Interviewer: A phenylalanine sits on a helix of the target, among glutamates and a leucine. That target is the transcriptional antiterminator Rof, from Pseudomonadota: MNDAAYQPISCVSHERLEFAVLKRQWLNINVKQGEHAGRHRLLPLDVYAREGVEWLEAQTDAGEKLTFRLDWLSF

The starting design is a 90-residue minibinder: SPISRRSLRRLIRYAARELRKIKDKEEVRKVAEMRMQRVLDVIEEVTEDEKKIKEYKEFVREGYARVLVRVIAAIENGEEAEEEEEEEED

Modelled complex:
Amino acid sequence: MNDAAYQPISCVSHERLEFAVLKRQWLNINVKQGEHAGRHRLLPLDVYAREGVEWLEAQTDAGEKLTFRLDWLSF
Amino acid sequence: SPISRRSLRRLIRYAARELRKIKDKEEVRKVAEMRMQRVLDVIEEVTEDEKKIKEYKEFVREGYARVLVRVIAAIENGEEAEEEEEEEED
Repeated sequence: MNDAAYQPISCVSHERLEFAVLKRQWLNINVKQGEHAGRHRLLPLDVYAREGVEWLEAQTDAGEKLTFRLDWLSF
Repeated sequence: SPISRRSLRRLIRYAARELRKIKDKEEVRKVAEMRMQRVLDVIEEVTEDEKKIKEYKEFVREGYARVLVRVIAAIENGEEAEEEEEEEED
């Protein structure tokens, strides 16, 4: 029985995502669960919070824009 | 990539979350300095306008200074550091 409540990620991980947005830097990110579970090469576009959950908006190497919960990411 | 005060404020807030967990004043100062310097370096890397570089660096230094003061004070008084309220900007 998994609790779906969001768990904040580390400061270091937040920093890496924010820096990647600012530098326009592609990252190899593993999505641990959800619709897009799997390994991705992503270009971070924005990091934001909404109603206590933090999100990454990113572009795939195919050009598609997707949104990911930060606590489902490994990188 | 355009830097904004909003993105810089988020970086400061994330660092503050980590700093509030540290109970040793010397370690707080060291970690804060390290995190701040990384942000200052990125500002220089991605910004060409010297005036904007100075503006953004000042914003970051002031933000980290406020966080550091509150965290250190809480440690010295045996109290829990409280999160600072930040202004939103367009």

How do they meet?

Designer: The binder's first two helices lie against the target helix carrying that residue, Phe19. Every structure and every effect on binding here is computed by a predictive model, not measured.

Interviewer: Take binder Arg10 to Tyr. The arginine forms salt bridges with target Glu18 and Asp46 and hydrogen-bonds to Val47's backbone.

Designer: Computed binding goes down. Tyrosine rests against target His14, Val47 and Tyr48, but that packing probably cannot replace the arginine's charged and polar links.

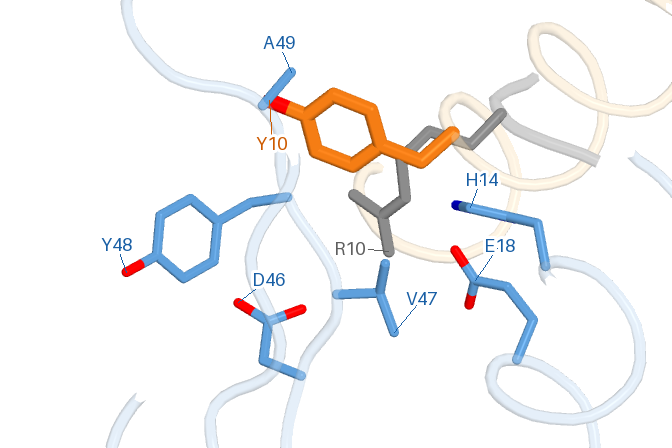
Binder Arg10 to Tyr near target Glu18, Asp46 and Val47, with the old side chain gray, the new one orange and target residues blue. In every panel, a dashed line is a polar contact in that particular model; the discussion ignores those that don't recur across predictions.

Interviewer: What about binder Leu11 to Val with Arg38 to Glu? The leucine touches target Glu15, Glu18 and Phe19; the arginine lies against Phe19 and pairs with Glu15.

Designer: Computed binding drops sharply, and no reliable arrangement emerges. Shorter reach or charge repulsion could be responsible.

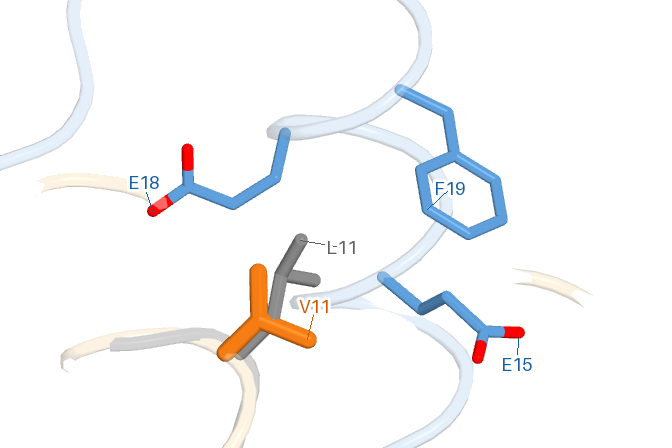
Binder Leu11 to Val, laid onto the parent's pose, near target Glu15, Glu18 and Phe19.

Interviewer: And binder Ser7 to Asn with Ala15 to Arg? The serine grazes target Glu18 and Leu22, the alanine Cys11.

Designer: This candidate is predicted to be deleterious. Asparagine stays marginal, while arginine meets target Cys11 and forms a salt bridge with Glu15. Binder Leu11 loses that glutamate, so the larger residue may disturb its neighbors, though neither substitution is isolated.

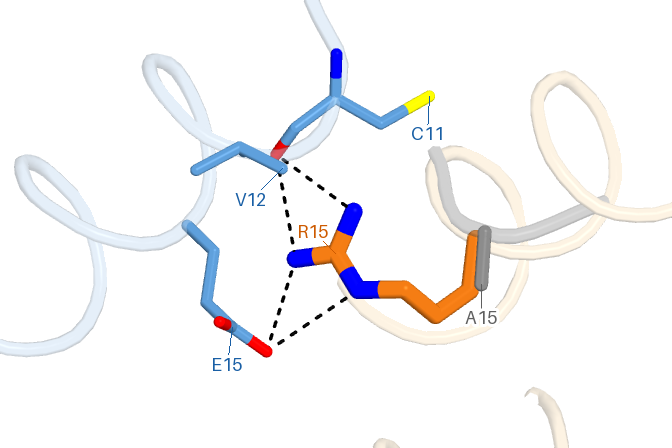
Binder Ala15 to Arg near target Cys11, Val12 and Glu15.

Interviewer: Consider binder Ser1 to Glu with Tyr14 to Leu. The serine has no lasting contact; the tyrosine lies against target His14 and Glu18.

Designer: Computed binding falls. The glutamate stays free, and leucine keeps target His14 but trades Glu18 for Glu15. Losing the broad ring is a plausible, unproven cause.

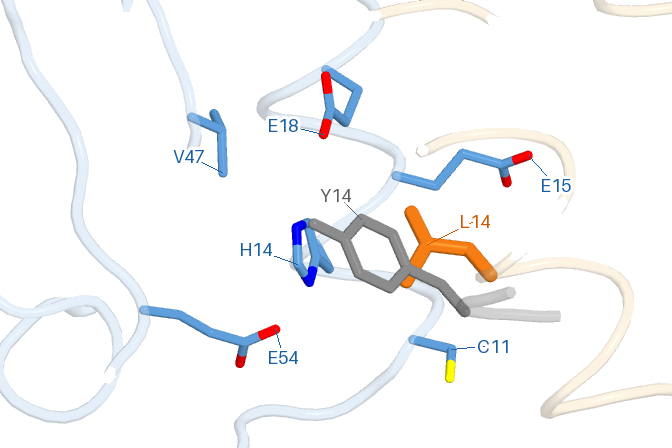
Binder Tyr14 to Leu near target His14, Glu15 and Glu18.

Interviewer: On the second helix, what of binder Val39 to Asp with Glu45 to Leu? The valine touches target Phe19, and the glutamate pairs with Lys23.

Designer: Together they are predicted to be strongly deleterious, leaving the binder's placement uncertain. Putting a charge beside an aromatic ring and removing a salt bridge could each be costly.

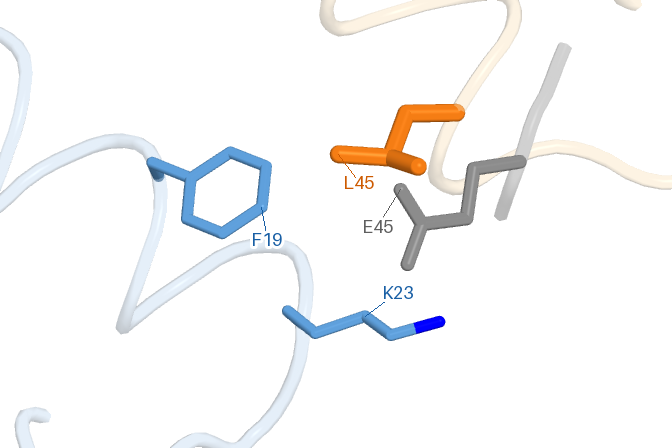
Binder Glu45 to Leu near target Phe19 and Lys23.

Interviewer: How about binder Val42 to Tyr? The valine nestles against target Phe19, Leu22 and Lys23.

Designer: Computed binding goes far down, with no trustworthy model of the complex. That spot probably suits a compact, nonpolar side chain.

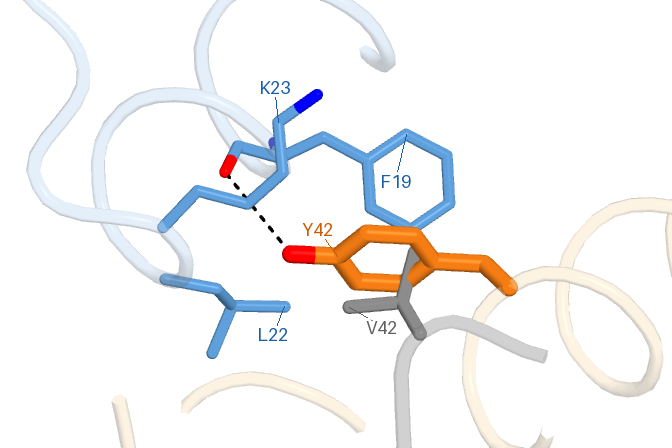
Binder Val42 to Tyr near target Phe19, Leu22 and Lys23.

Interviewer: What does binder Ser1 to Arg do at that free end?

Designer: It is predicted to be neutral, so the starting design remains the parent. The arginine touches target Arg24, where like charges may offset any packing gain.

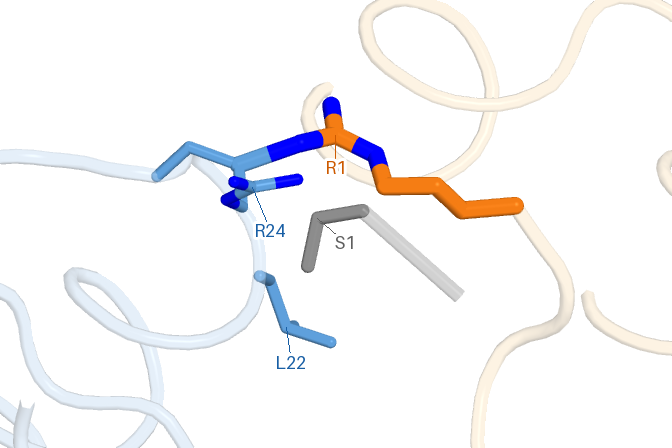
Binder Ser1 to Arg near target Leu22 and Arg24, with the old binder laid onto the new pose.

Interviewer: And binder Val67 to Ala, in the third helix, with no steady hold on the target?

Designer: Computed binding goes up, and this becomes the parent. Alanine makes no contact either, but binder Tyr14 gains packing with target Ile9 and Glu54, plus a hydrogen bond to Glu54. The binder's helices may settle differently, an indirect effect the contacts cannot establish.

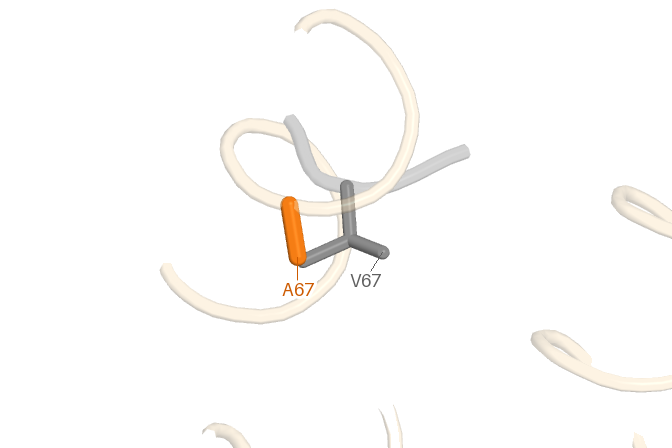
Binder Val67 to Ala, with no target residue close enough to draw.

Interviewer: Take binder Leu11 to Met with Lys21 to Glu. The leucine touches target Glu15, Glu18 and Phe19; the lysine has no regular partner.

Designer: The pair is predicted to be beneficial, and both carry forward. Methionine keeps target Glu18 and Phe19, the new glutamate stays free, and binder Arg35 picks up target Cys11. A flexible, nonpolar chain may fit well here, but the credit cannot be divided.

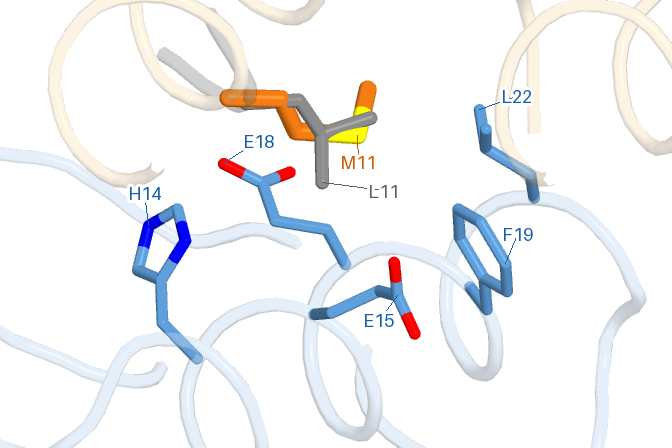
Binder Leu11 to Met near target Glu15, Glu18 and Phe19.

Interviewer: What about the binder's own Glu18 to Tyr? It lies against target Cys11.

Designer: Computed binding falls steeply. Tyrosine still touches that cysteine, while binder Arg35 loses it. Crowding is possible, but the contacts hardly explain so large a drop.

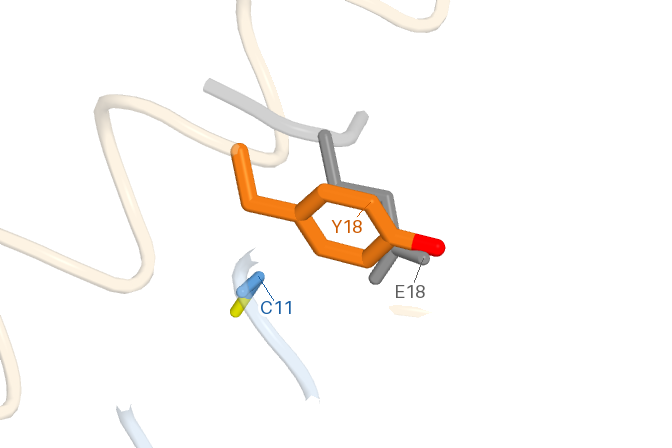
Binder Glu18 to Tyr near target Cys11.

Interviewer: And binder Ala15 to Tyr, where alanine only brushes target Cys11?

Designer: That is predicted to be highly deleterious. Tyrosine meets target Cys11 and hydrogen-bonds to Glu15, yet binder Val42 loses target Lys23. As with arginine here, added bulk may shift the surrounding fit despite making new contacts.

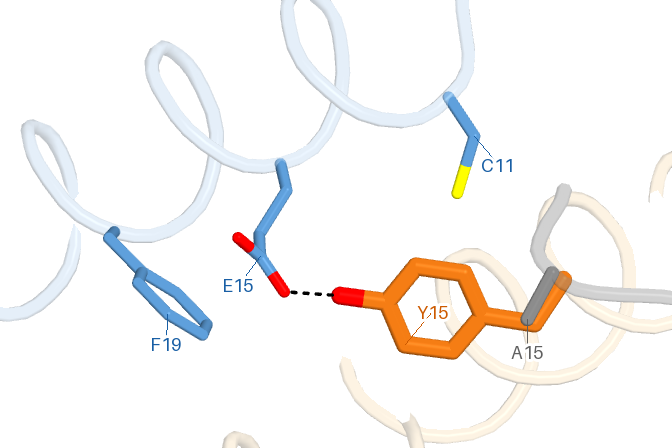
Binder Ala15 to Tyr near target Cys11, Glu15 and Phe19.

Interviewer: How does binder Arg10 to Ile fare? The arginine holds target Glu18, Asp46 and Val47.

Designer: Down goes computed binding. Isoleucine reaches only target His14, and binder Met11 slips off target Phe19. Like tyrosine, it lacks the positive charge this acidic patch seems to favor.

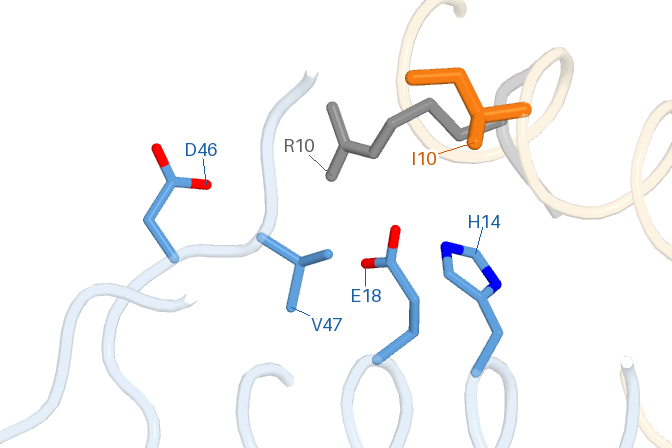
Binder Arg10 to Ile near target His14, Glu18, Asp46 and Val47.

Interviewer: Consider binder Arg38 to His with Val42 to Gln. Both old residues touch target Phe19; the arginine also pairs with Glu15, and the valine meets Leu22 and Lys23.

Designer: The predicted effect is severely deleterious. Histidine scarcely reaches target Glu15, and glutamine keeps only Phe19. Contacts gained on the binder's first helix apparently cannot compensate for loosening the second.

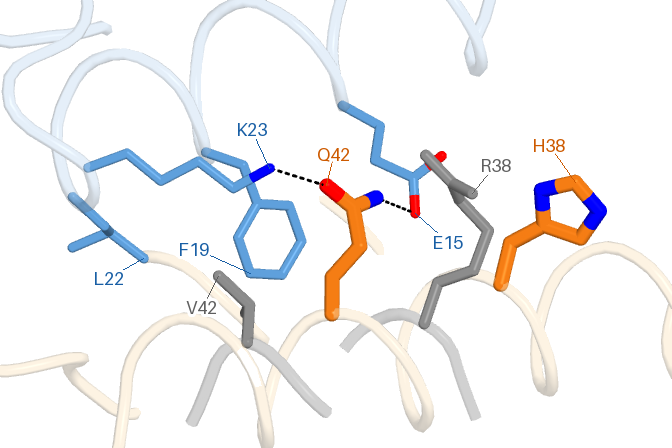
Binder Arg38 to His and Val42 to Gln near target Glu15, Phe19, Leu22 and Lys23.

Interviewer: What about binder Arg38 to Asp alone, at that same contact with target Glu15 and Phe19?

Designer: Computed binding goes down. Aspartate touches both but puts negative charge beside Glu15, and binder Arg35 loses its own salt bridge there. Repulsion is the likely reason.

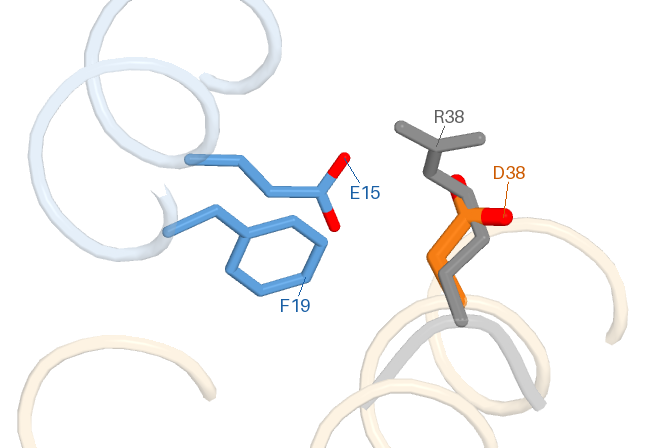
Binder Arg38 to Asp near target Glu15 and Phe19.

Interviewer: And binder Arg6 to Met? The arginine just skims target Asp46.

Designer: Computed binding is essentially unchanged, and the parent stays. Methionine finds no steady partner, and binder Arg10 loses its salt bridge to target Asp46, suggesting that link is dispensable.

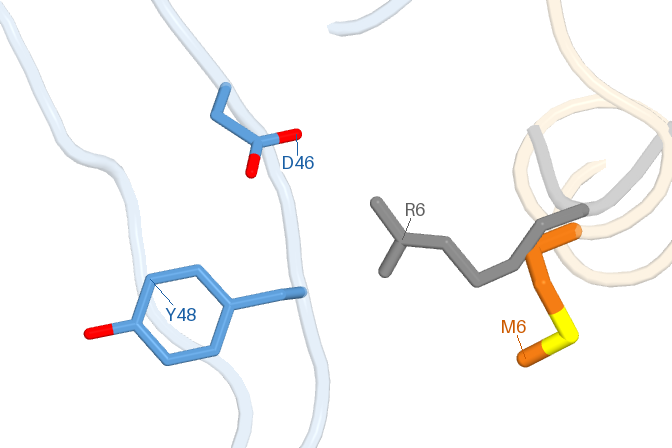
Binder Arg6 to Met near target Asp46 and Tyr48.

Interviewer: Take binder Met11 to Gln with Ala15 to Val. The methionine lies against target Glu18 and Phe19, and the alanine grazes Cys11.

Designer: Computed binding plunges, and the binder has no dependable placement. Polarity beside target Phe19 or bulk near Cys11 might each contribute.

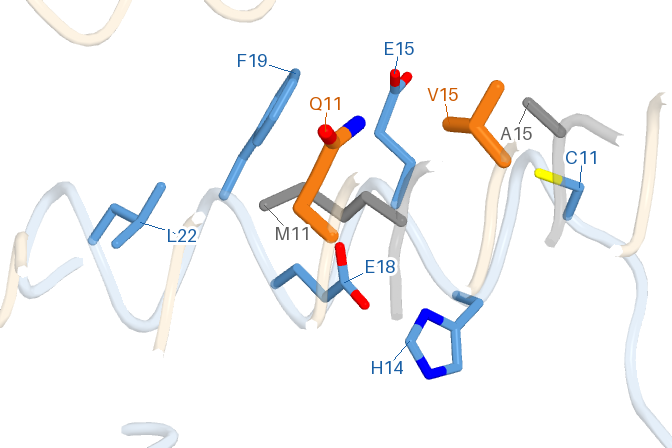
Binder Met11 to Gln and Ala15 to Val near target Cys11, Glu15, Glu18 and Phe19.

Interviewer: What about binder Ile3 to Leu with Glu86 to Ala? The isoleucine touches target Leu22; the glutamate, in the acidic tail, has no stable contact.

Designer: This candidate is predicted to be beneficial, and both substitutions are kept. Leucine retains target Leu22, and alanine brushes Ala49. Binder Arg13 pairs with target Glu54, binder Glu88 meets target Arg50, and binder Glu89 makes a backbone hydrogen bond with target Ala49. The tail's new foothold may help, though neither substitution is isolated.

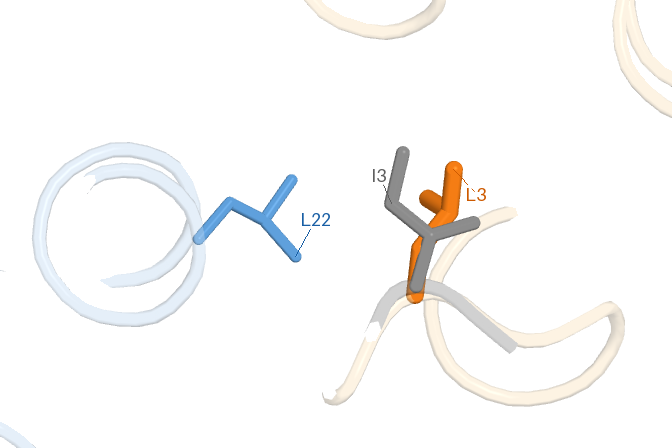
Binder Ile3 to Leu near target Leu22.

Interviewer: Which design is best overall?

Designer: That one, with a confidently modelled interface and computed binding far above the start. It carries Ile3 to Leu, Leu11 to Met, Lys21 to Glu, Val67 to Ala and Glu86 to Ala: SPLSRRSLRRMIRYAARELREIKDKEEVRKVAEMRMQRVLDVIEEVTEDEKKIKEYKEFVREGYARALVRVIAAIENGEEAEEEEAEEED

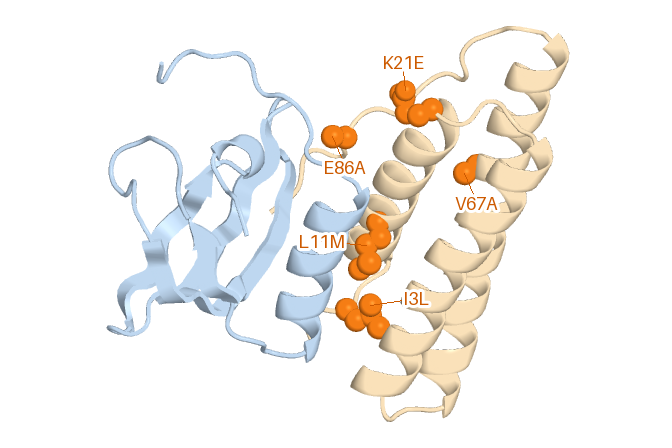
The final complex, with the target pale blue, the binder pale orange and side chains that differ from the start as orange spheres.

Interviewer: So what does this target want from a binder?

Designer: The predictions favor nonpolar cover for target Phe19 and Leu22, from binder Leu3, Met11 and a compact Val42. Around that, they favor complementary charges: binder Arg10 for target Glu18, binder Arg35 and Arg38 for target Glu15, and probably binder Glu45 for target Lys23. Binder Tyr14 supplies a ring against target His14 and hydrogen bonds to Tyr6 and Glu54, while the tail reaches target Ala49 through Glu51.

They disfavor bulk at binder positions 15 and 42, tyrosine at 18, uncharged replacements at 10 and acid at 38. Polar residues at 11, 39 and 42 also look risky, though they appear only in paired substitutions.